User: The target is a 2Fe-2S ferredoxin-type domain-containing protein from Mesangiospermae.

Target sequence: MLCRISVTFVDKDGDEKTIQVPVGMSMLEAAHENDIELEGACEGSLACSTCHVIVMDVEYYNKLEDPTDEENDMLDLAFGLTETSRLGCQVIAKPELDGMRLALPVATRNFAVDGYVPKPH

Starting antibody Fv, numbered sequentially along each chain: VH: QVQLVQSGAEVKKPGASVKVSCKASGYNFSYFSIEWVRQAPRQGLEWMGEILTFFGEIRLNQKFKDRVTMTRDTSTSTVYMELSSLRSEDTAVYYCARAPLFGPMDYWGQGTLVTVSS VL: DIVMTQTPLSLSVTPGQPASISCRSSQSVLYGDEINFLYWYLHKPGQPPQLLIYEASNRYSGVPDRFSGSGSGTDFTLKISRVEAEDVGVYYCMQKLQEPYTFGGGTKVEIK

The predicted pose of the binder on its target:
Amino acid sequence: MLCRISVTFVDKDGDEKTIQVPVGMSMLEAAHENDIELEGACEGSLACSTCHVIVMDVEYYNKLEDPTDEENDMLDLAFGLTETSRLGCQVIAKPELDGMRLALPVATRNFAVDGYVPKPH
Amino acid sequence: QVQLVQSGAEVKKPGASVKVSCKASGYNFSYFSIEWVRQAPRQGLEWMGEILTFFGEIRLNQKFKDRVTMTRDTSTSTVYMELSSLRSEDTAVYYCARAPLFGPMDYWGQGTLVTVSS
Amino acid sequence: DIVMTQTPLSLSVTPGQPASISCRSSQSVLYGDEINFLYWYLHKPGQPPQLLIYEASNRYSGVPDRFSGSGSGTDFTLKISRVEAEDVGVYYCMQKLQEPYTFGGGTKVEIK
Repeated sequence: MLCRISVTFVDKDGDEKTIQVPVGMSMLEAAHENDIELEGACEGSLACSTCHVIVMDVEYYNKLEDPTDEENDMLDLAFGLTETSRLGCQVIAKPELDGMRLALPVATRNFAVDGYVPKPH
Repeated sequence: QVQLVQSGAEVKKPGASVKVSCKASGYNFSYFSIEWVRQAPRQGLEWMGEILTFFGEIRLNQKFKDRVTMTRDTSTSTVYMELSSLRSEDTAVYYCARAPLFGPMDYWGQGTLVTVSS
Repeated sequence: DIVMTQTPLSLSVTPGQPASISCRSSQSVLYGDEINFLYWYLHKPGQPPQLLIYEASNRYSGVPDRFSGSGSGTDFTLKISRVEAEDVGVYYCMQKLQEPYTFGGGTKVEIK
């Protein structure tokens, strides 16, 4: 049975939008399906940092799996990096994240370092 | 009605510390940062630092890193800036301002005059 | 640190005439070939500073359309098409690309 969670996105103007996200969907996919301004130039391949989001609550940040070295390397290219920054393509909806709040930085665009495109599985 | 209200003017002696409060209202406190800017007499604006209120992460102008601390109290929507080891050149009006995360300072407090005199 | 240089240091303007203020940064404040982290503030006597222009060219809500910003990279201009008495104050450019965030030295605008 598919479970959905509530996720709130806070944009650069402080306006919020709360959406319902199916378990297993990334925050990048969820944002795009709900017309939320979140860039995803590399389509979640970890070849860029354009889907940078900021987890607004420490307790939610602590429920996420630790970022890989690859994610951390891409995050280092992001504008406005914070202690709770993640790439939206790497934040996957699961039941314990119900009520999570994500801030969108003022600028999420960055140059892609490499043009890697993951192969479908 | 977004509003930032700062604590009142202070007179301090060299070597003392001052703690200025900035109480925010009319918006979601955790969705915006608070920045501190000062202006000494007959001088321009100087950025001192900012605090990301949702987590308490602090960004400081390195000029002040040894003398400035910032804290916030989310239950009262209040930010505090403390400047230690005061010198006469710290005499200034101190402003708090809110900003979208890494954005422009759109609403400013009324300013707090801190006078450092022997 | 990115140094922000404003010219002129002061302007004395006849009411209704245009004014132009230049801001030059010591290094580019353009991010990702799209966004200039360059802002203009007005500090009127007896008031806190107020935001006029964000991202080099966007007027903040409530700012009259006689104010306009332009430029990119390292060279920026604030123009006031017809200066009014209420425009008196000190104008500051500011960059927010690189910490510490820095202001220009200010340009004082007065009415003749």

Reply: Every structure and binding outcome here is a computed prediction, not a measurement.

User: What happens with heavy E57A and F102I together?

Reply: Heavy E57, in CDR-H2, lies against target T82 and E83 and hydrogen-bonds to the E83 backbone. Heavy F102, in CDR-H3, rests on target F79, G80 and T82. The pair is predicted to destabilize the complex, so the starting design remains the baseline. The new contacts are uncertain. Smaller side chains may hold this target loop less well, but neither mutation can be blamed alone.

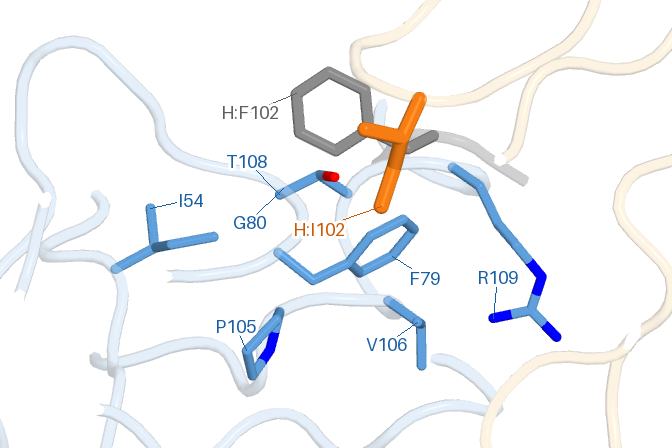
Heavy F102I is shown with the old side chain gray, the new one orange and target residues, including F79 and G80, blue. The close-ups each come from a single predicted structure, whose polar contacts are dashed; only those that persist from model to model count as bonds in the text.

User: And heavy E57D with R59H?

Reply: Alongside heavy E57 and its bond to target E83, heavy R59 hydrogen-bonds to the backbone of target L81. The prediction is a less stable complex, and both mutations are dropped. Neither replacement can be placed reliably, though both are shorter and might fail to reach the target backbone.

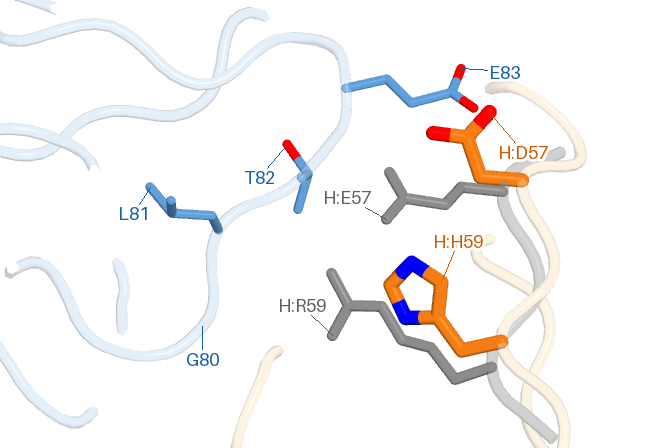
Heavy E57D and R59H appear beside target G80, L81, T82 and E83.

User: What does light I35L do?

Reply: Light I35, in CDR-L1, only grazes target V106 and A107. Leucine is predicted to destabilize the complex, so isoleucine stays. The variant's geometry is unclear, and such faint original contacts do not explain the result.

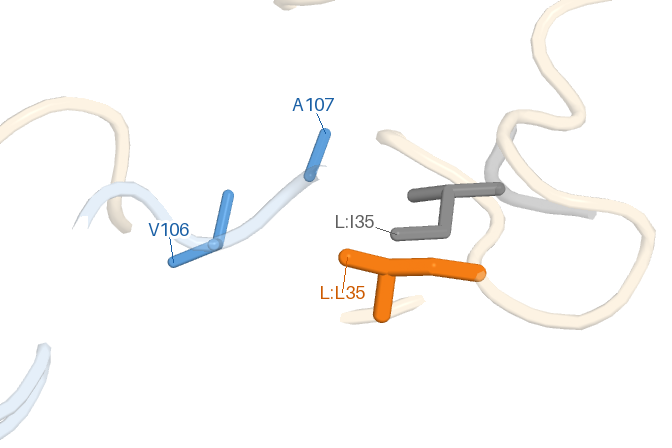
Light I35L is drawn with target V106 and A107.

User: How about heavy F32M?

Reply: The ring of heavy F32, in CDR-H1, sits against target D13 and G14. Methionine lowers the predicted stability and is not kept. Where it settles is uncertain, but a flat ring may cover this loop better than a flexible chain does.

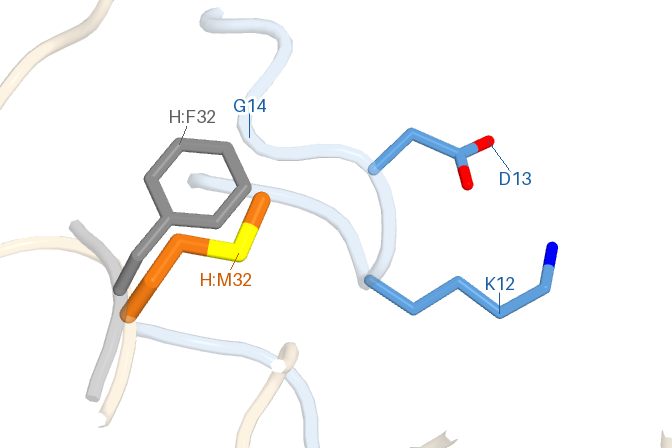
Heavy F32M is shown near target K12, D13 and G14.

User: What about light Y31S?

Reply: Light Y31, in CDR-L1, contacts target F79, A107 and R109 and hydrogen-bonds to the R109 backbone. Serine is predicted to leave stability about the same, and the baseline keeps tyrosine. There is no dependable picture of the serine's contacts. The result suggests that the tyrosine contributes less than its broad footprint implies.

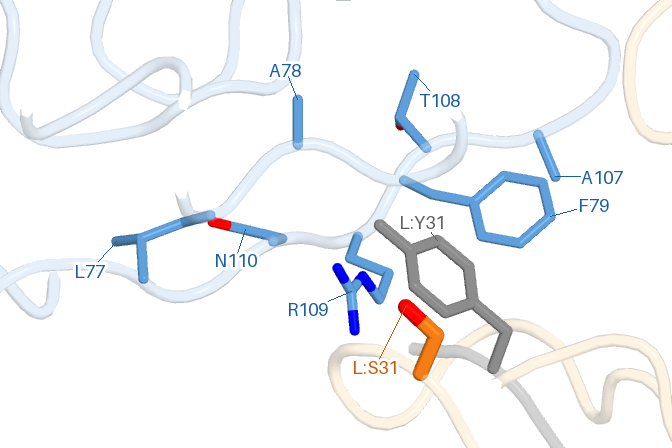
Light Y31S appears among target residues including F79, A107 and R109.

User: How does heavy E57R fare?

Reply: Heavy E57 bonds to the backbone of target E83 while sitting near that residue's negative side chain. Reversing the binder's charge here is predicted to destabilize the complex, so glutamate stays. Arginine's contacts are unresolved. It could in principle attract target E83, but it cannot accept a hydrogen bond as glutamate does, which may matter more.

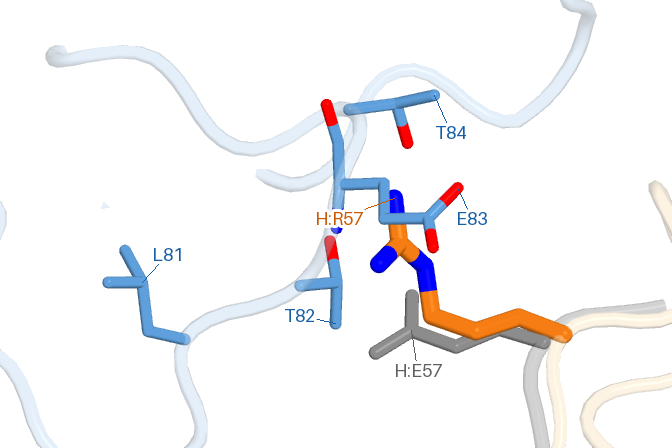
Heavy E57R is overlaid on the baseline pose beside target L81, T82, E83 and T84.

User: What comes of heavy N28L plus S30Q?

Reply: Both sit in CDR-H1 near target R101, which heavy N28 brushes and heavy S30 hydrogen-bonds to. Together the mutations destabilize the modelled complex, and neither is carried forward. Their placement is doubtful. They may disturb the polar contact with target R101, though their separate effects are unknown.

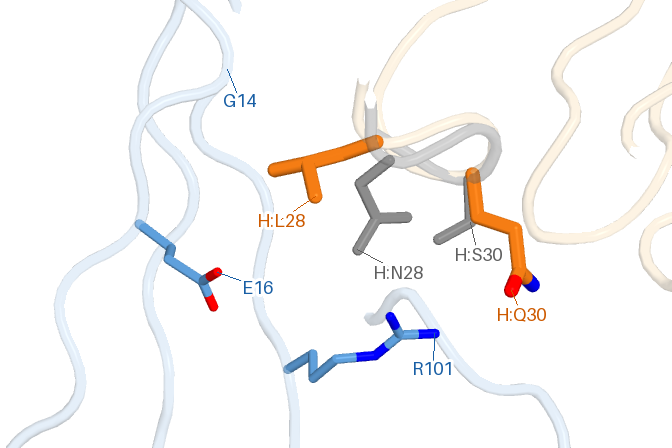
Heavy N28L and S30Q are overlaid on the baseline pose with target G14, E16 and R101.

User: And heavy Y31L?

Reply: Heavy Y31, in CDR-H1, lies across target V10, E16, M56 and R101, with a hydrogen bond to E16. This variant is predicted to destabilize the complex and is set aside. Leucine's position is uncertain, but its side chain cannot form hydrogen bonds, a plausible cost on this partly charged surface.

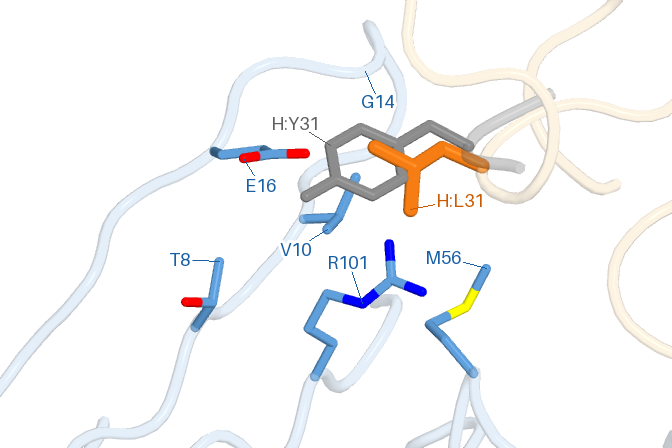
Heavy Y31L is drawn with target residues including V10, E16, M56 and R101.

User: What does heavy L52N do?

Reply: Heavy L52, in CDR-H2, leans on target T82. Predicted stability falls with asparagine, so leucine remains. The new contacts cannot be read with confidence, but a polar amide may be a poorer partner for the threonine's methyl group.

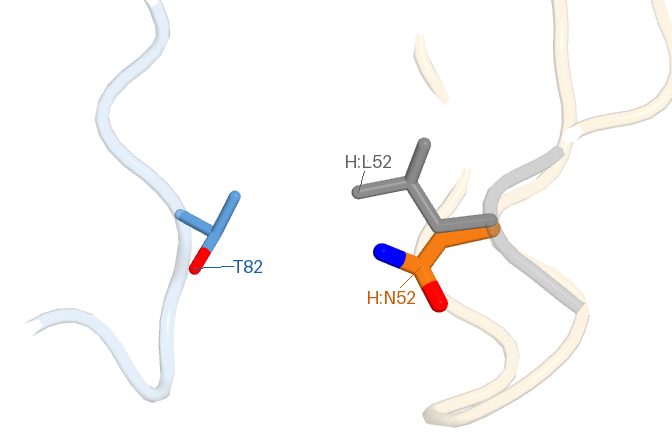
Heavy L52N is overlaid on the baseline pose next to target T82.

User: How about heavy S30E?

Reply: Heavy S30 makes a hydrogen bond to target R101. Glutamate is predicted to stabilize the complex, and this variant becomes the baseline. Heavy E30 forms a salt bridge with target R101, and neighbouring heavy Y31 gains contact with target G14. Pairing opposite charges is the likely benefit.

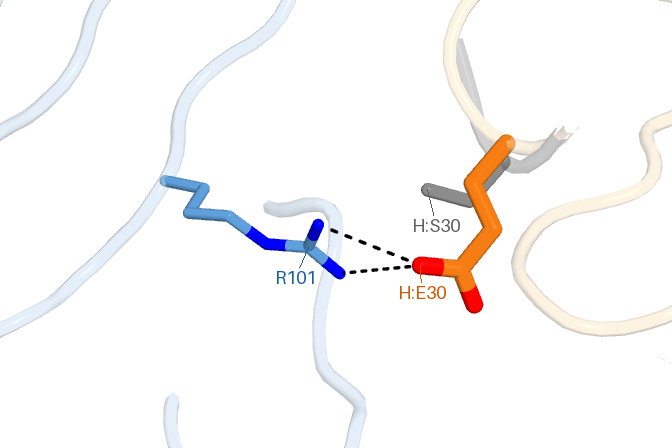
Heavy S30E is shown with target R101.

User: What happens with heavy E57N?

Reply: The glutamate being replaced touches target T82 and E83 and bonds to the latter's backbone. Asparagine is predicted to destabilize the complex greatly, so the baseline still carries only heavy S30E. The variant's arrangement is unclear. Removing the charge should ease repulsion from target E83, but the shorter side chain may lose the backbone bond.

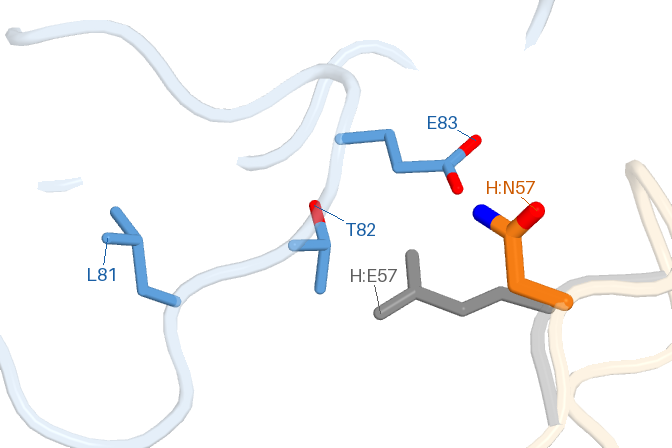
Heavy E57N is overlaid on the baseline pose near target L81, T82 and E83.

User: And heavy Y31N with F55I?

Reply: In the baseline, heavy Y31 contacts target V10, G14, E16 and M56 and hydrogen-bonds to E16. Heavy F55, in CDR-H2, rests against target V58 and E83. The pair is predicted to stabilize the complex greatly, and both join heavy S30E in the baseline.

Heavy N31 still touches target V10 and hydrogen-bonds to target E16, R101 and the G14 backbone. Heavy I55 nestles against target M56, V58 and T84. Elsewhere, heavy N28 gains a hydrogen bond to target E16, while heavy E30 loses its salt bridge and heavy F102 loses contact with target T82. An amide both donates and accepts hydrogen bonds, which may suit this patch of mixed charge, but the gain could come from either mutation or both.

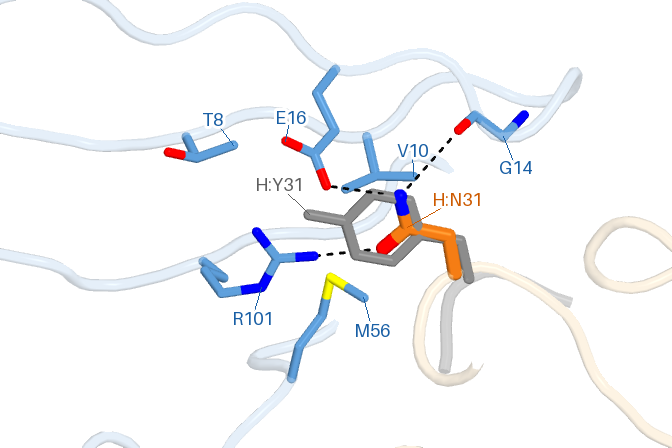
Heavy Y31N appears with target residues including V10, G14, E16 and R101.

User: What about heavy N31T?

Reply: Heavy N31 touches target V10 and bonds to target G14, E16 and R101. With threonine the complex is predicted to be less stable, so asparagine stays. Heavy T31 keeps the contact with target V10 but none of those hydrogen bonds. The salt bridge from heavy E30 to target R101 returns and light L97 meets target F79, apparently without making up for the lost bonds.

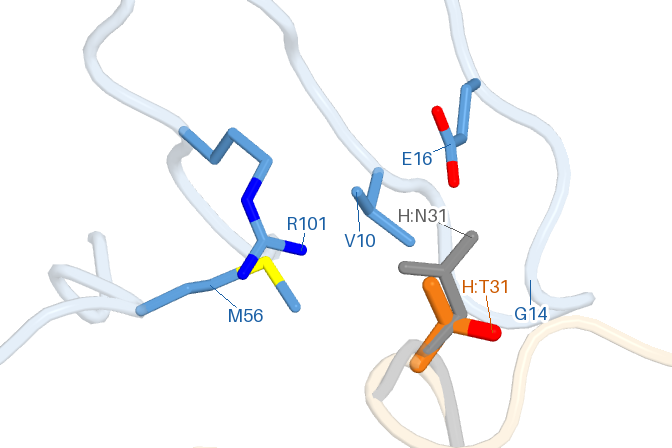
Heavy N31T is drawn beside target V10, G14, E16, M56 and R101.

User: How does heavy P104E fare?

Reply: Heavy P104, in CDR-H3, has no consistent contact with the target. The mutation is predicted to stabilize the complex and enters the baseline. Heavy E104 sits near target D13, a pairing of like charges that does not explain the gain. Heavy F102 regains contact with target T82, so replacing the rigid proline may let the loop settle better.

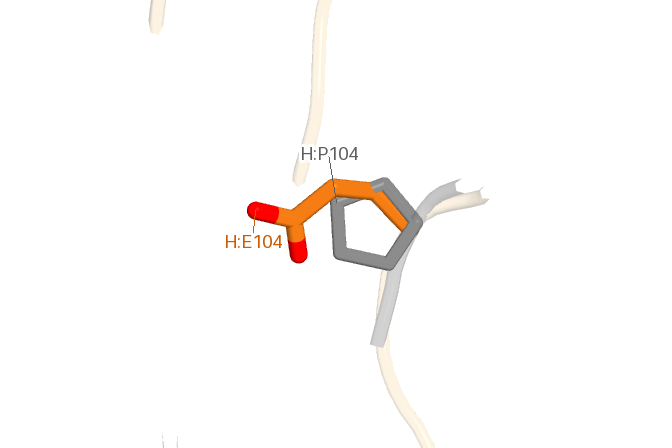
Heavy P104E is shown with no target residue close enough to draw.

User: Which design is best overall?

Reply: The variant carrying heavy S30E, Y31N, F55I and P104E is predicted to form a far more stable complex than the start, and its interface is modelled with confidence.

Its sequence: VH: QVQLVQSGAEVKKPGASVKVSCKASGYNFENFSIEWVRQAPRQGLEWMGEILTFIGEIRLNQKFKDRVTMTRDTSTSTVYMELSSLRSEDTAVYYCARAPLFGEMDYWGQGTLVTVSS VL: DIVMTQTPLSLSVTPGQPASISCRSSQSVLYGDEINFLYWYLHKPGQPPQLLIYEASNRYSGVPDRFSGSGSGTDFTLKISRVEAEDVGVYYCMQKLQEPYTFGGGTKVEIK

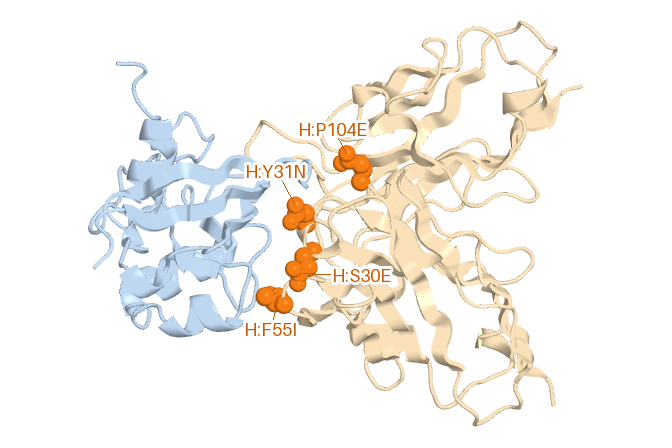
The whole final complex shows the target in pale blue, the binder in pale orange and the side chains that differ from the start as orange spheres.

User: What does this target want from a binder?

Reply: The predictions favor hydrogen-bonding partners for target G14, E16 and R101. Asparagine at heavy 31 serves better than threonine, and it does well paired with isoleucine at heavy 55, which meets target V58 and T84. Glutamate is favored at heavy 30, although its salt bridge is absent from the final model, and at heavy 104, for less clear reasons.

Along target F79 to E83, the predictions favor keeping hydrophobic heavy L52 and the backbone bond of heavy E57, despite the like charge nearby. Heavy R59 and aromatic F102 also hold this loop, though they are changed only in pairs. Heavy F54 covers target I54 and M56, and light F37 meets target F79, V106 and A107, but no variant tests either. Light 31 tolerates serine.

The changes to avoid, on these predictions, are arginine or asparagine at heavy 57, asparagine at heavy 52, methionine in place of the heavy F32 ring, and leucine at heavy 31 or light 35.